The target is a DUF4376 domain-containing protein from Rhizobium.

Target sequence: MINGYYYSPSTGGFYHSRVNSDIPTDVVAITDTEHDALLSAQNGGAQITAGDSGLPQARVPTVDLAKLKASLTLAIDNAAEKERLKYITMGAGQAMTYQQKADEALRFIAAATPLASDYPLLSAEVGITAADIAGVAAVVNIAHKQWLVIGAKIEAVRLGAKVNITAAVDAHAAMVAFEDINWP

Starting minibinder: STEEDKLIELMLFPPETVINEILKIIKEKGDKKAEKKVMRALRDGNADEIIKVIKGFMSKDEVELYRKRLKSLSPLALQNTHDSVLPDYIEVFL

The predicted pose of the binder on its target:
């Protein structure tokens, strides 16, 4: 191997025969002058890509902003769902059962003389969630109230983050807005 | 010299590779706060803040090598590096 600098199209990296012992087999030799110019361009913000013959070229990065915003918006929705799963386990059937159970608990607590037969979801959890139906209703109601508070905060963050992504004027601003998201 | 060879090697790495090595070292220590500080410093194009963070994770000699590499990068290059590494970083934390 001739002493000097090399570029690998497969890794996108620069190598030097004196410094690197594990050099890809696809490297092309570049002159000291070529390496200095490419390094200076890269240090200034350009990206190095392989040209038609495998020779390295400096290119100013370009980004499709609309496509980036769409990807970030999807990531925001996924992140919000991940945050929700810390507090509740959600499938479509589980979500319906949770809402019905929360409604039963609210009605049970408000009732003057509640009958267990009127609260089948609460009754099913006696001996599991709590020792009696009043205890089950209290646990369910506390959990529901906690969920309402945190669920609203998650939704506000999700919607606010989407507004900030939409308002971004370039790729850097969009990525900053995404990174600055603070989930509750 | 050996120091010169280490600096040449570090200068040959793409900026994203240098930053990913820094983040790997911090992640092995489990310090998510420090990871966020590095990402914020990249976003702001602020090499000095990255150097401040890595002092807690590397030897003095290693910090000096990284300092020389990081100070060679313009604020725009740091911001472009932020955008390049952010998707992988987000997947880890999302």
């Amino acid at each position: 191997m001739i002493n000097g600098y090399y570029y690998s199209p497969s890794t996108g990296g620069f190598y030097h025969s004196r410094v690197n012992s594990d050099i890809p087999t696809d490297v092309v030799a570049i002159t000291d002058t070529e390496h200095d110019a490419l390094l200076s361009a890269q240090n200034g913000g350009a990206q190095i890509t392989a040209g038609d013959s495998g020779l390295p070229q400096a290119r100013v990065p370009t980004v499709d902003l609309a496509k980036l915003k769409a990807s970030l918006t999807l990531a925001i929705d996924n992140a919000a769902e991940k945050e929700r799963l810390k507090y509740i386990t959600m499938g479509a059937g589980q979500a319906m059962t949770y809402q019905q159970k929360a409604d039963e608990a609210l009605r049970f607590i408000a009732a003057a003389t509640p009958l267990a037969s009127d609260y089948p979801l609460l009754s099913a959890e006696v001996g599991i969630t709590a020792a009696d139906i009043a205890g089950v209703a209290a646990v369910v109601n506390i959990a529901h109230k906690q969920w309402l508070v945190i669920g609203a905060k998650i939704e506000a963050v999700r919607l606010g983050a989407k507004v900030n992504i939409t308002a971004a004027v370039d790729a850097h601003a969009a990525m900053v807005a995404f990174e600055d998201i603070n989930w509750p | 010299s050996t120091e010169e060879d280490k600096l040449i090697e570090l200068m040959l790495f793409p900026p994203e590779t240098v930053i990913n090595e820094i983040l790997k070292i911090i992640k092995e220590k489990g310090d998510k706060k420090a990871e966020k500080k590095v990402m914020r410093a990249l976003r702001d194009g602020n090499a000095d803040e990255i150097i401040k963070v890595i002092k807690g994770f590397m030897s003095k000699d290693e910090v000096e090598l990284y300092r020389k590499r990081l100070k060679s990068l313009s604020p725009l290059a740091l911001q472009n590096t932020h955008d390049s590494v952010l998707p992988d970083y987000i997947e880890v934390f999302l």

Every structure and binding effect described here is computed, and none has been measured.

What does I90V, which shortens a side chain in the binder's sixth helix, do to the starting design?

Prediction: It is expected to destabilize the complex. Valine keeps isoleucine's branching but has one carbon fewer. Neither design can be placed reliably on the target, so contacts cannot explain the loss. The starting design remains the parent sequence, which changes only when a mutant outranks it.

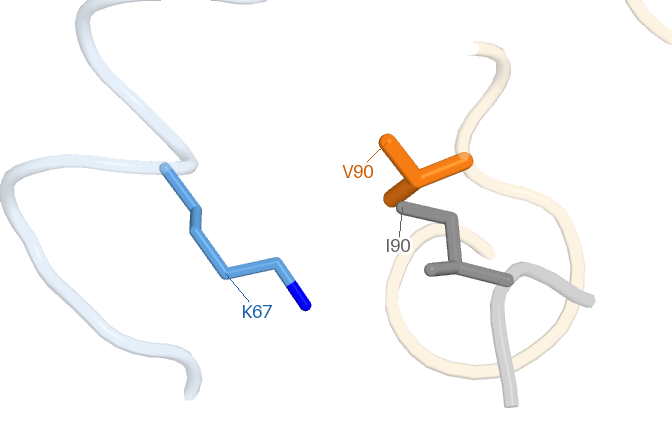
I90V near target Lys67, with the old binder laid onto the new pose; the old side chain is gray, the new one orange and target residues blue. These views use one predicted model apiece and draw its polar contacts as dashes; the text goes by what most predictions agree on, which may be fewer bonds.

How does Q79S, in the same helix, compare?

Prediction: Stability stays about the same. A long polar side chain becomes a short one, and the binder's position remains uncertain. Gln79 is kept.

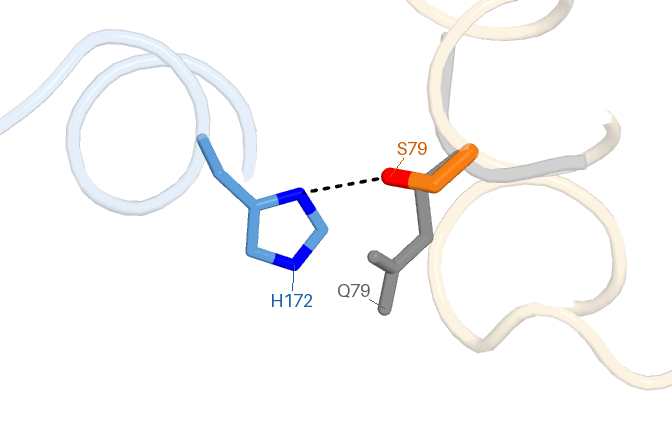
Q79S with target His172.

What about H82R, also in the sixth helix?

Prediction: This mutation destabilizes the modelled complex. Arginine brings more reach and a positive charge, but with no dependable pose before or after, the cause is unclear.

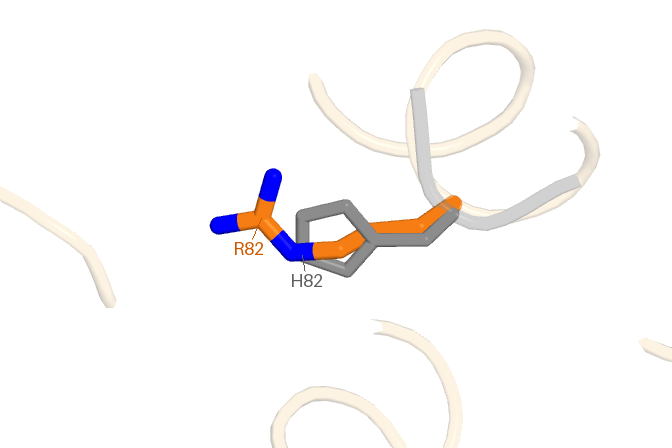
H82R, with the old binder laid onto the new pose and no target residue close enough to draw.

What happens with M39K in the third helix?

Prediction: A less stable complex is expected. Lysine puts a charge where methionine was hydrophobic, which could affect either the binder's fold or its interface. The uncertain models do not distinguish between the two.

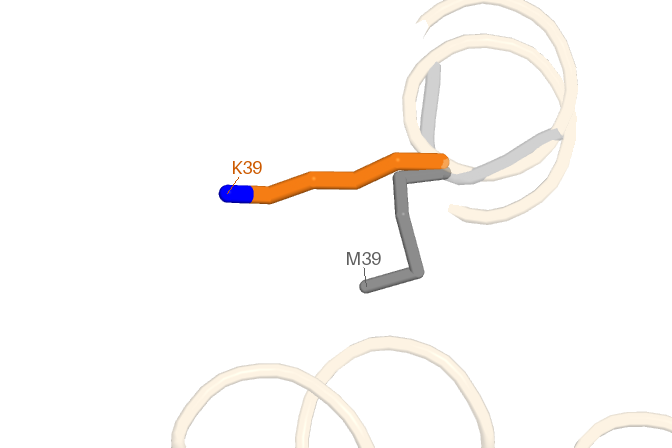
M39K, with the old binder overlaid on the new pose and no target residue nearby.

Back at position 82, how does H82N fare?

Prediction: It is computed to destabilize the complex. A small neutral amide and a long charged side chain both rank below histidine. That may reflect a preference for the ring, though there is no trustworthy pose to support the idea.

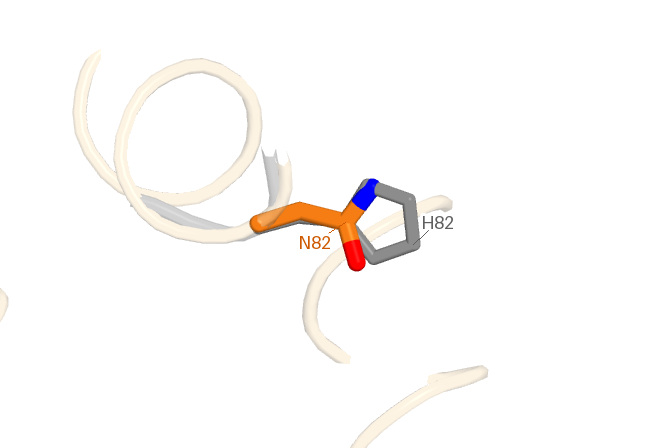
H82N, with the old binder superimposed on the new pose and no target residue in range.

What does E9F do in the first helix?

Prediction: The complex is destabilized in the model. An acidic side chain gives way to an aromatic ring, and the binder still has no well-defined placement that could explain the result.

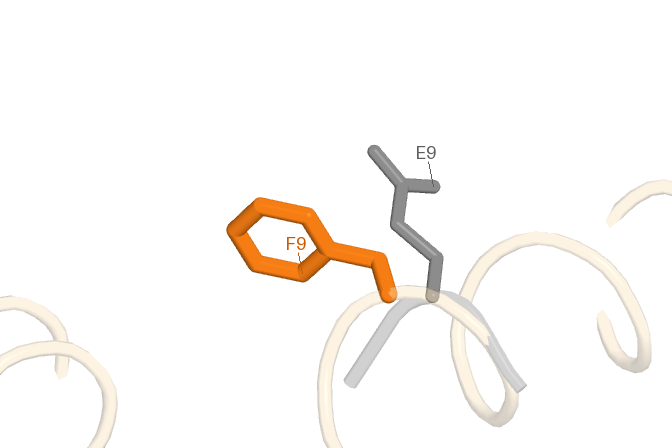
E9F, with the old binder laid onto the new pose and no target residue near enough to show.

How does the design respond to L73Q, in a binder loop?

Prediction: This mutant should form a less stable complex. Glutamine makes a hydrophobic position polar, but both poses are too uncertain to tie the loss to a contact.

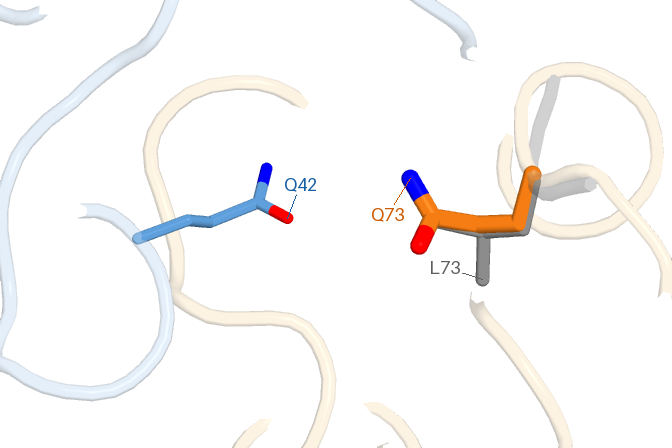
L73Q near target Gln42, with the old binder overlaid on the new pose.

What is the effect of L12N in the first helix?

Prediction: It is expected to stabilize the complex greatly. Where the leucine version had no reliable placement, this mutant has a well-defined one. Binder Asn12 packs against target Phe14, their backbones share a hydrogen bond, and Asn12 also hydrogen bonds to target His35.

Asparagine's compact amide can donate and accept hydrogen bonds, which leucine's side chain cannot. That plausibly suits the spot beside His35 and lets the backbones meet. The L12N mutant becomes the parent sequence.

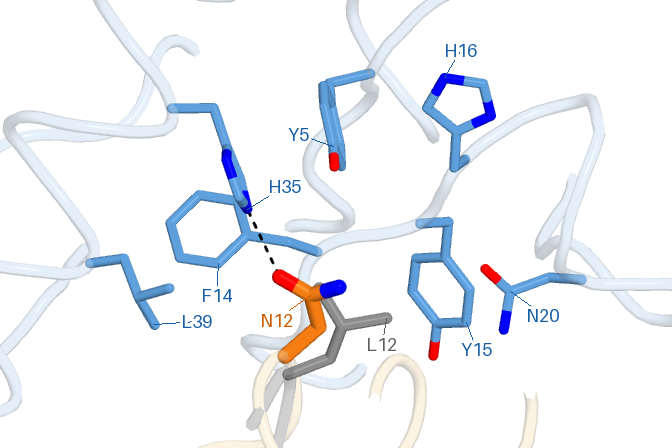
L12N among target residues including Phe14, Tyr15 and His35.

With Asn12 in place, what does E9F do?

Prediction: Stability is essentially unchanged. Binder Glu9 only grazes target Val19 and Asn20, and phenylalanine finds no lasting partner, while binder Asp5 loses its packing against Val19. The same mutation was unfavorable in the starting design, so its effect appears to depend on the surrounding sequence. It is not carried forward.

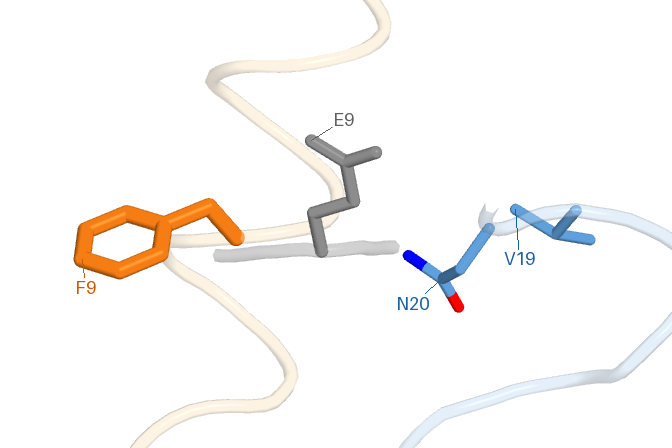
E9F beside target Val19 and Asn20.

What follows from N12I?

Prediction: The modelled complex is strongly destabilized. The pose that joined binder Asn12 to target Phe14 and His35 gives way to an uncertain one. Leucine and isoleucine both do poorly here, which suggests that hydrophobic bulk cannot stand in for the small polar amide.

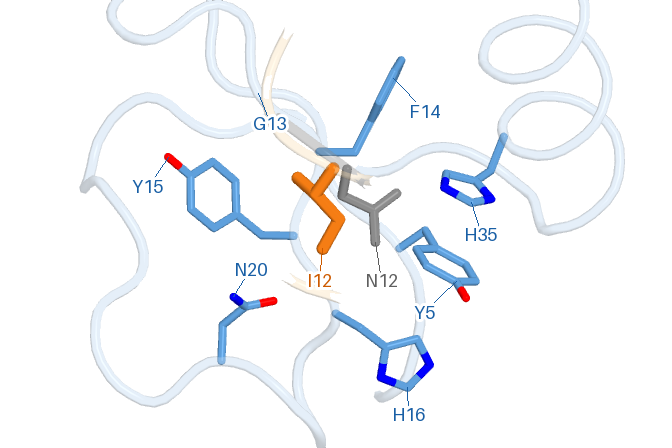
N12I laid onto the earlier design's pose, near target Phe14, Tyr15 and His35.

How does R69Y, in the fifth helix, turn out?

Prediction: A large destabilization is expected. Binder Arg69 hydrogen bonds to target Asn43, whereas tyrosine makes no persistent contact, perhaps because its rigid ring cannot follow arginine's flexible reach. Elsewhere, binder Met11 and Phe13 gain backbone hydrogen bonds to target Gln42, while binder Asp5 and Ile8 come away from target Val19. The binder seems to shift, and the new bonds do not compensate.

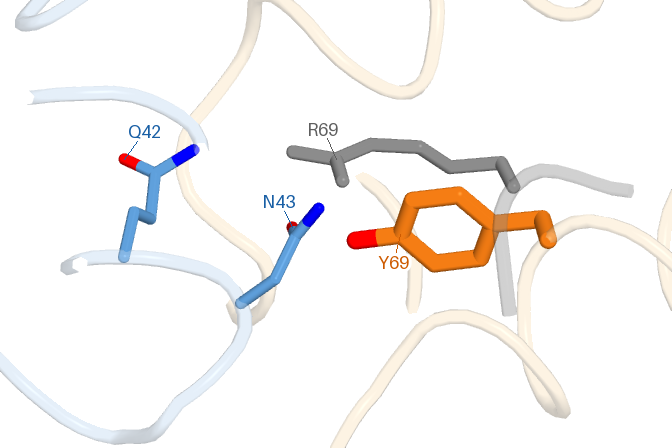
R69Y with target Gln42 and Asn43.

What does E9I do back in the first helix?

Prediction: It leaves stability about where it was. Isoleucine packs against target Val19, which glutamate only brushed. The pairing is chemically sensible, but an added contact need not mean a net gain. Glu9 stays.

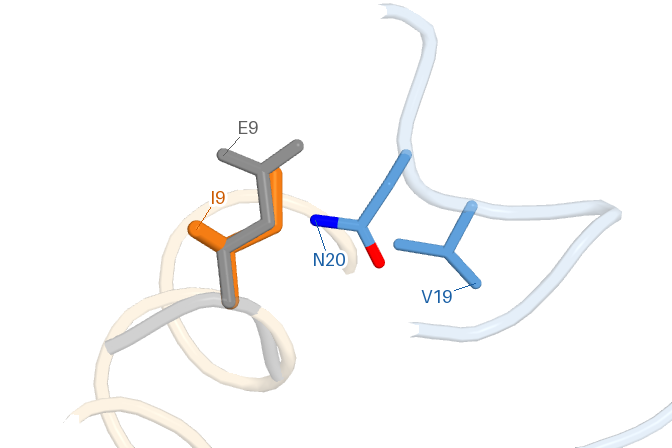
E9I beside target Val19 and Asn20.

What about F93H, near the end of the sixth helix?

Prediction: The mutation is computed to destabilize the complex. Binder Phe93 rests against target Phe178 and Glu179, and the smaller, more polar histidine holds neither, so a hydrophobic ring probably fits better. The losses spread further: binder Leu94 leaves target Ala79, binder Phe13 leaves target Tyr15, and binder Arg40 loses its hydrogen bond to the backbone of target Glu179.

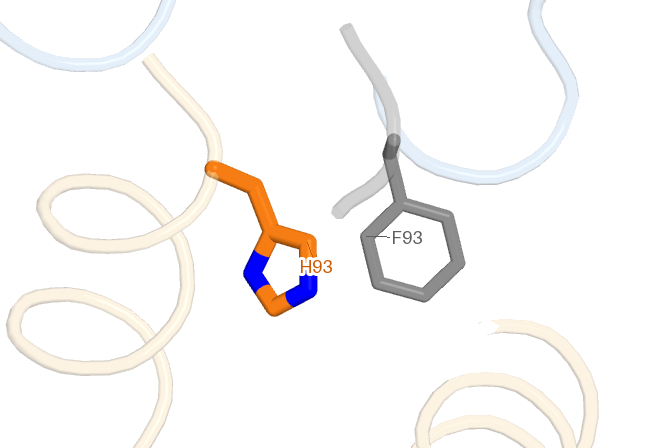
F93H, with the old binder laid onto the new pose and no target residue close enough to draw.

What happens with A77V, earlier in that helix?

Prediction: It sharply destabilizes the modelled complex. Binder Ala77 lightly touches the target stretch from Gln42 to Gly45, and with valine the binder can no longer be placed reliably. A branched side chain may not fit so close to the target's backbone, and valine is also less comfortable in a helix.

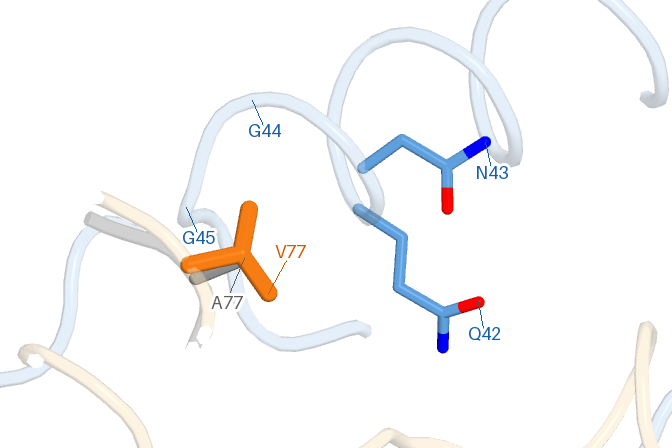
A77V with target Gln42, Asn43, Gly44 and Gly45.

How does I8F, in the first helix, compare with the parent sequence?

Prediction: It is expected to stabilize the complex. Binder Ile8 packs only against target Val19, while phenylalanine also reaches target Tyr5, Tyr15, His16 and Asn20. The broad ring likely fills this aromatic patch well enough to outweigh the lost contact between binder Asp5 and Val19. I8F joins L12N in the parent sequence.

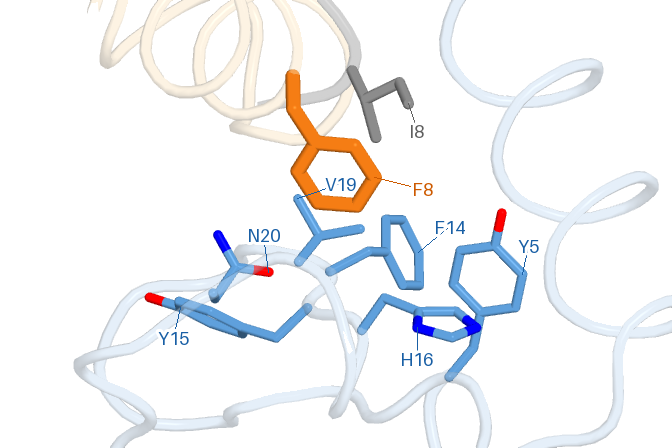
I8F among target Tyr5, Phe14, Tyr15, His16, Val19 and Asn20.

What does the charge reversal E16K do in the second helix?

Prediction: There is no appreciable change in stability. Binder Glu16 skims target Gln47, and lysine has no consistent contact. The salt bridge from binder Arg40 to target Asp180 and the hydrogen bond from binder Arg69 to target Gln42 also disappear, suggesting that neither is essential. Glu16 is retained.

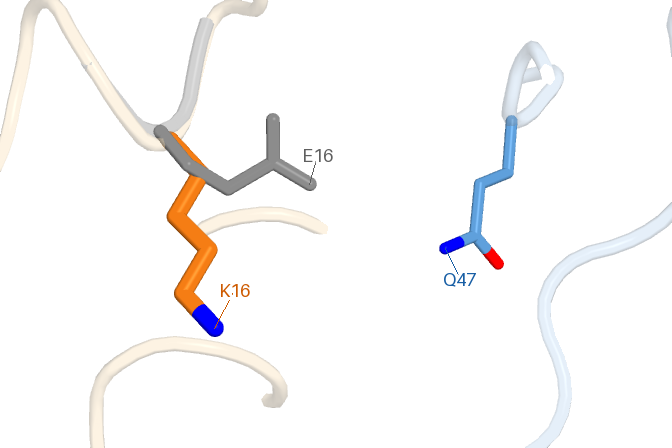
E16K near target Gln47.

What comes of L73F in the loop after the fifth helix?

Prediction: This mutant should destabilize the complex. Both side chains pack against target Asn43, but the larger ring seems to displace its neighbors. Binder Arg69 and Ser74 lose hydrogen bonds to target Gln42 and the Asn43 backbone, respectively, and binder Asn80 leaves target Pro61. New contacts from binder Asp5 to target Ser21 and binder Leu76 to target Gly45 do not make up the difference.

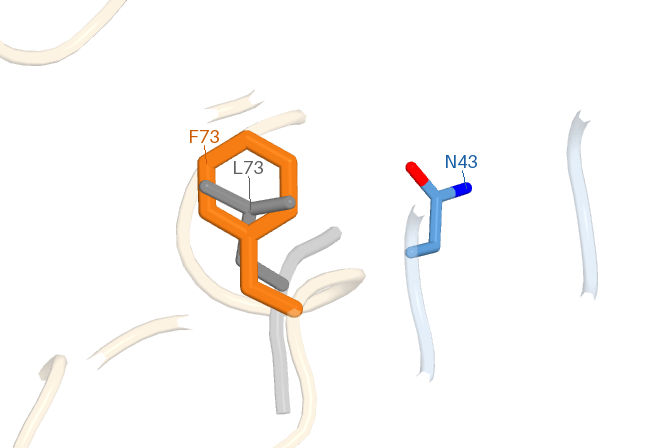
L73F beside target Asn43.

What does D83Y do in the sixth helix?

Prediction: It stabilizes the modelled complex. Binder Asp83 lies against target Met175, whereas tyrosine packs against target Val63 and Leu68. An aromatic ring probably suits these hydrophobic surroundings better than a charged carboxylate. Binder His82 loses its packing against target Glu179, though a hydrogen bond links them. D83Y is kept.

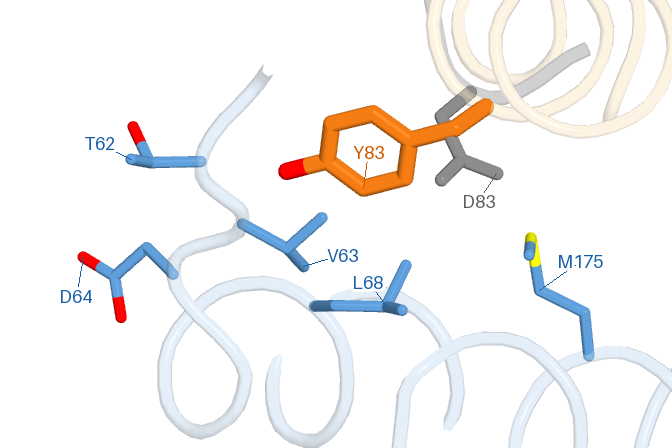
D83Y with target Thr62, Val63, Asp64, Leu68 and Met175.

The best design of the series is I8F+L12N+D83Y, predicted to form a far more stable complex than the starting binder.

Its sequence: STEEDKLFELMNFPPETVINEILKIIKEKGDKKAEKKVMRALRDGNADEIIKVIKGFMSKDEVELYRKRLKSLSPLALQNTHYSVLPDYIEVFL

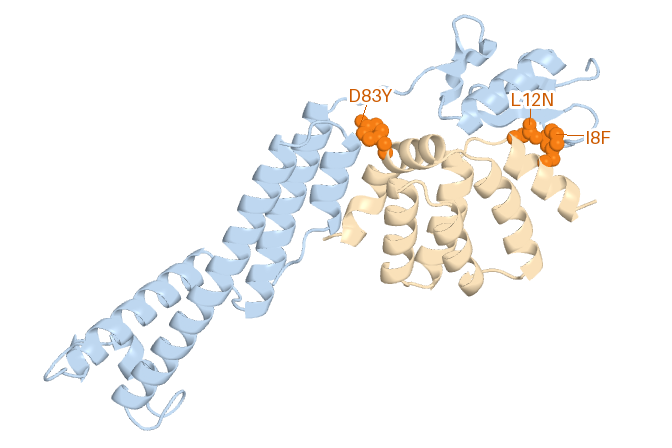
The whole final complex, with the target pale blue, the binder pale orange and side chains that differ from the start as orange spheres.

For this target, the predictions favor above all asparagine at binder position 12, where it hydrogen bonds with target Phe14 and His35. They also favor aromatic rings at binder positions 8, 83 and 93: phenylalanine against target Tyr5 and Tyr15, tyrosine against Val63 and Leu68, and phenylalanine against Phe178.

Along the target stretch from Gln42 to Gly45, the models prefer a hydrogen-bonding arginine at binder position 69, leucine at 73 and a small alanine at 77. Binder His82 and Ile90 also look worth keeping, although their replacements were tried only without a reliable pose. Binder Arg43 forms salt bridges with target Glu179 and Asp180, but its contribution is untested.

Binder positions 9 and 16 offer no predicted gain from the mutations tried. The changes to avoid are leucine or isoleucine at 12, rings at 69 or 73, branching at 77 and a smaller, polar ring at 93.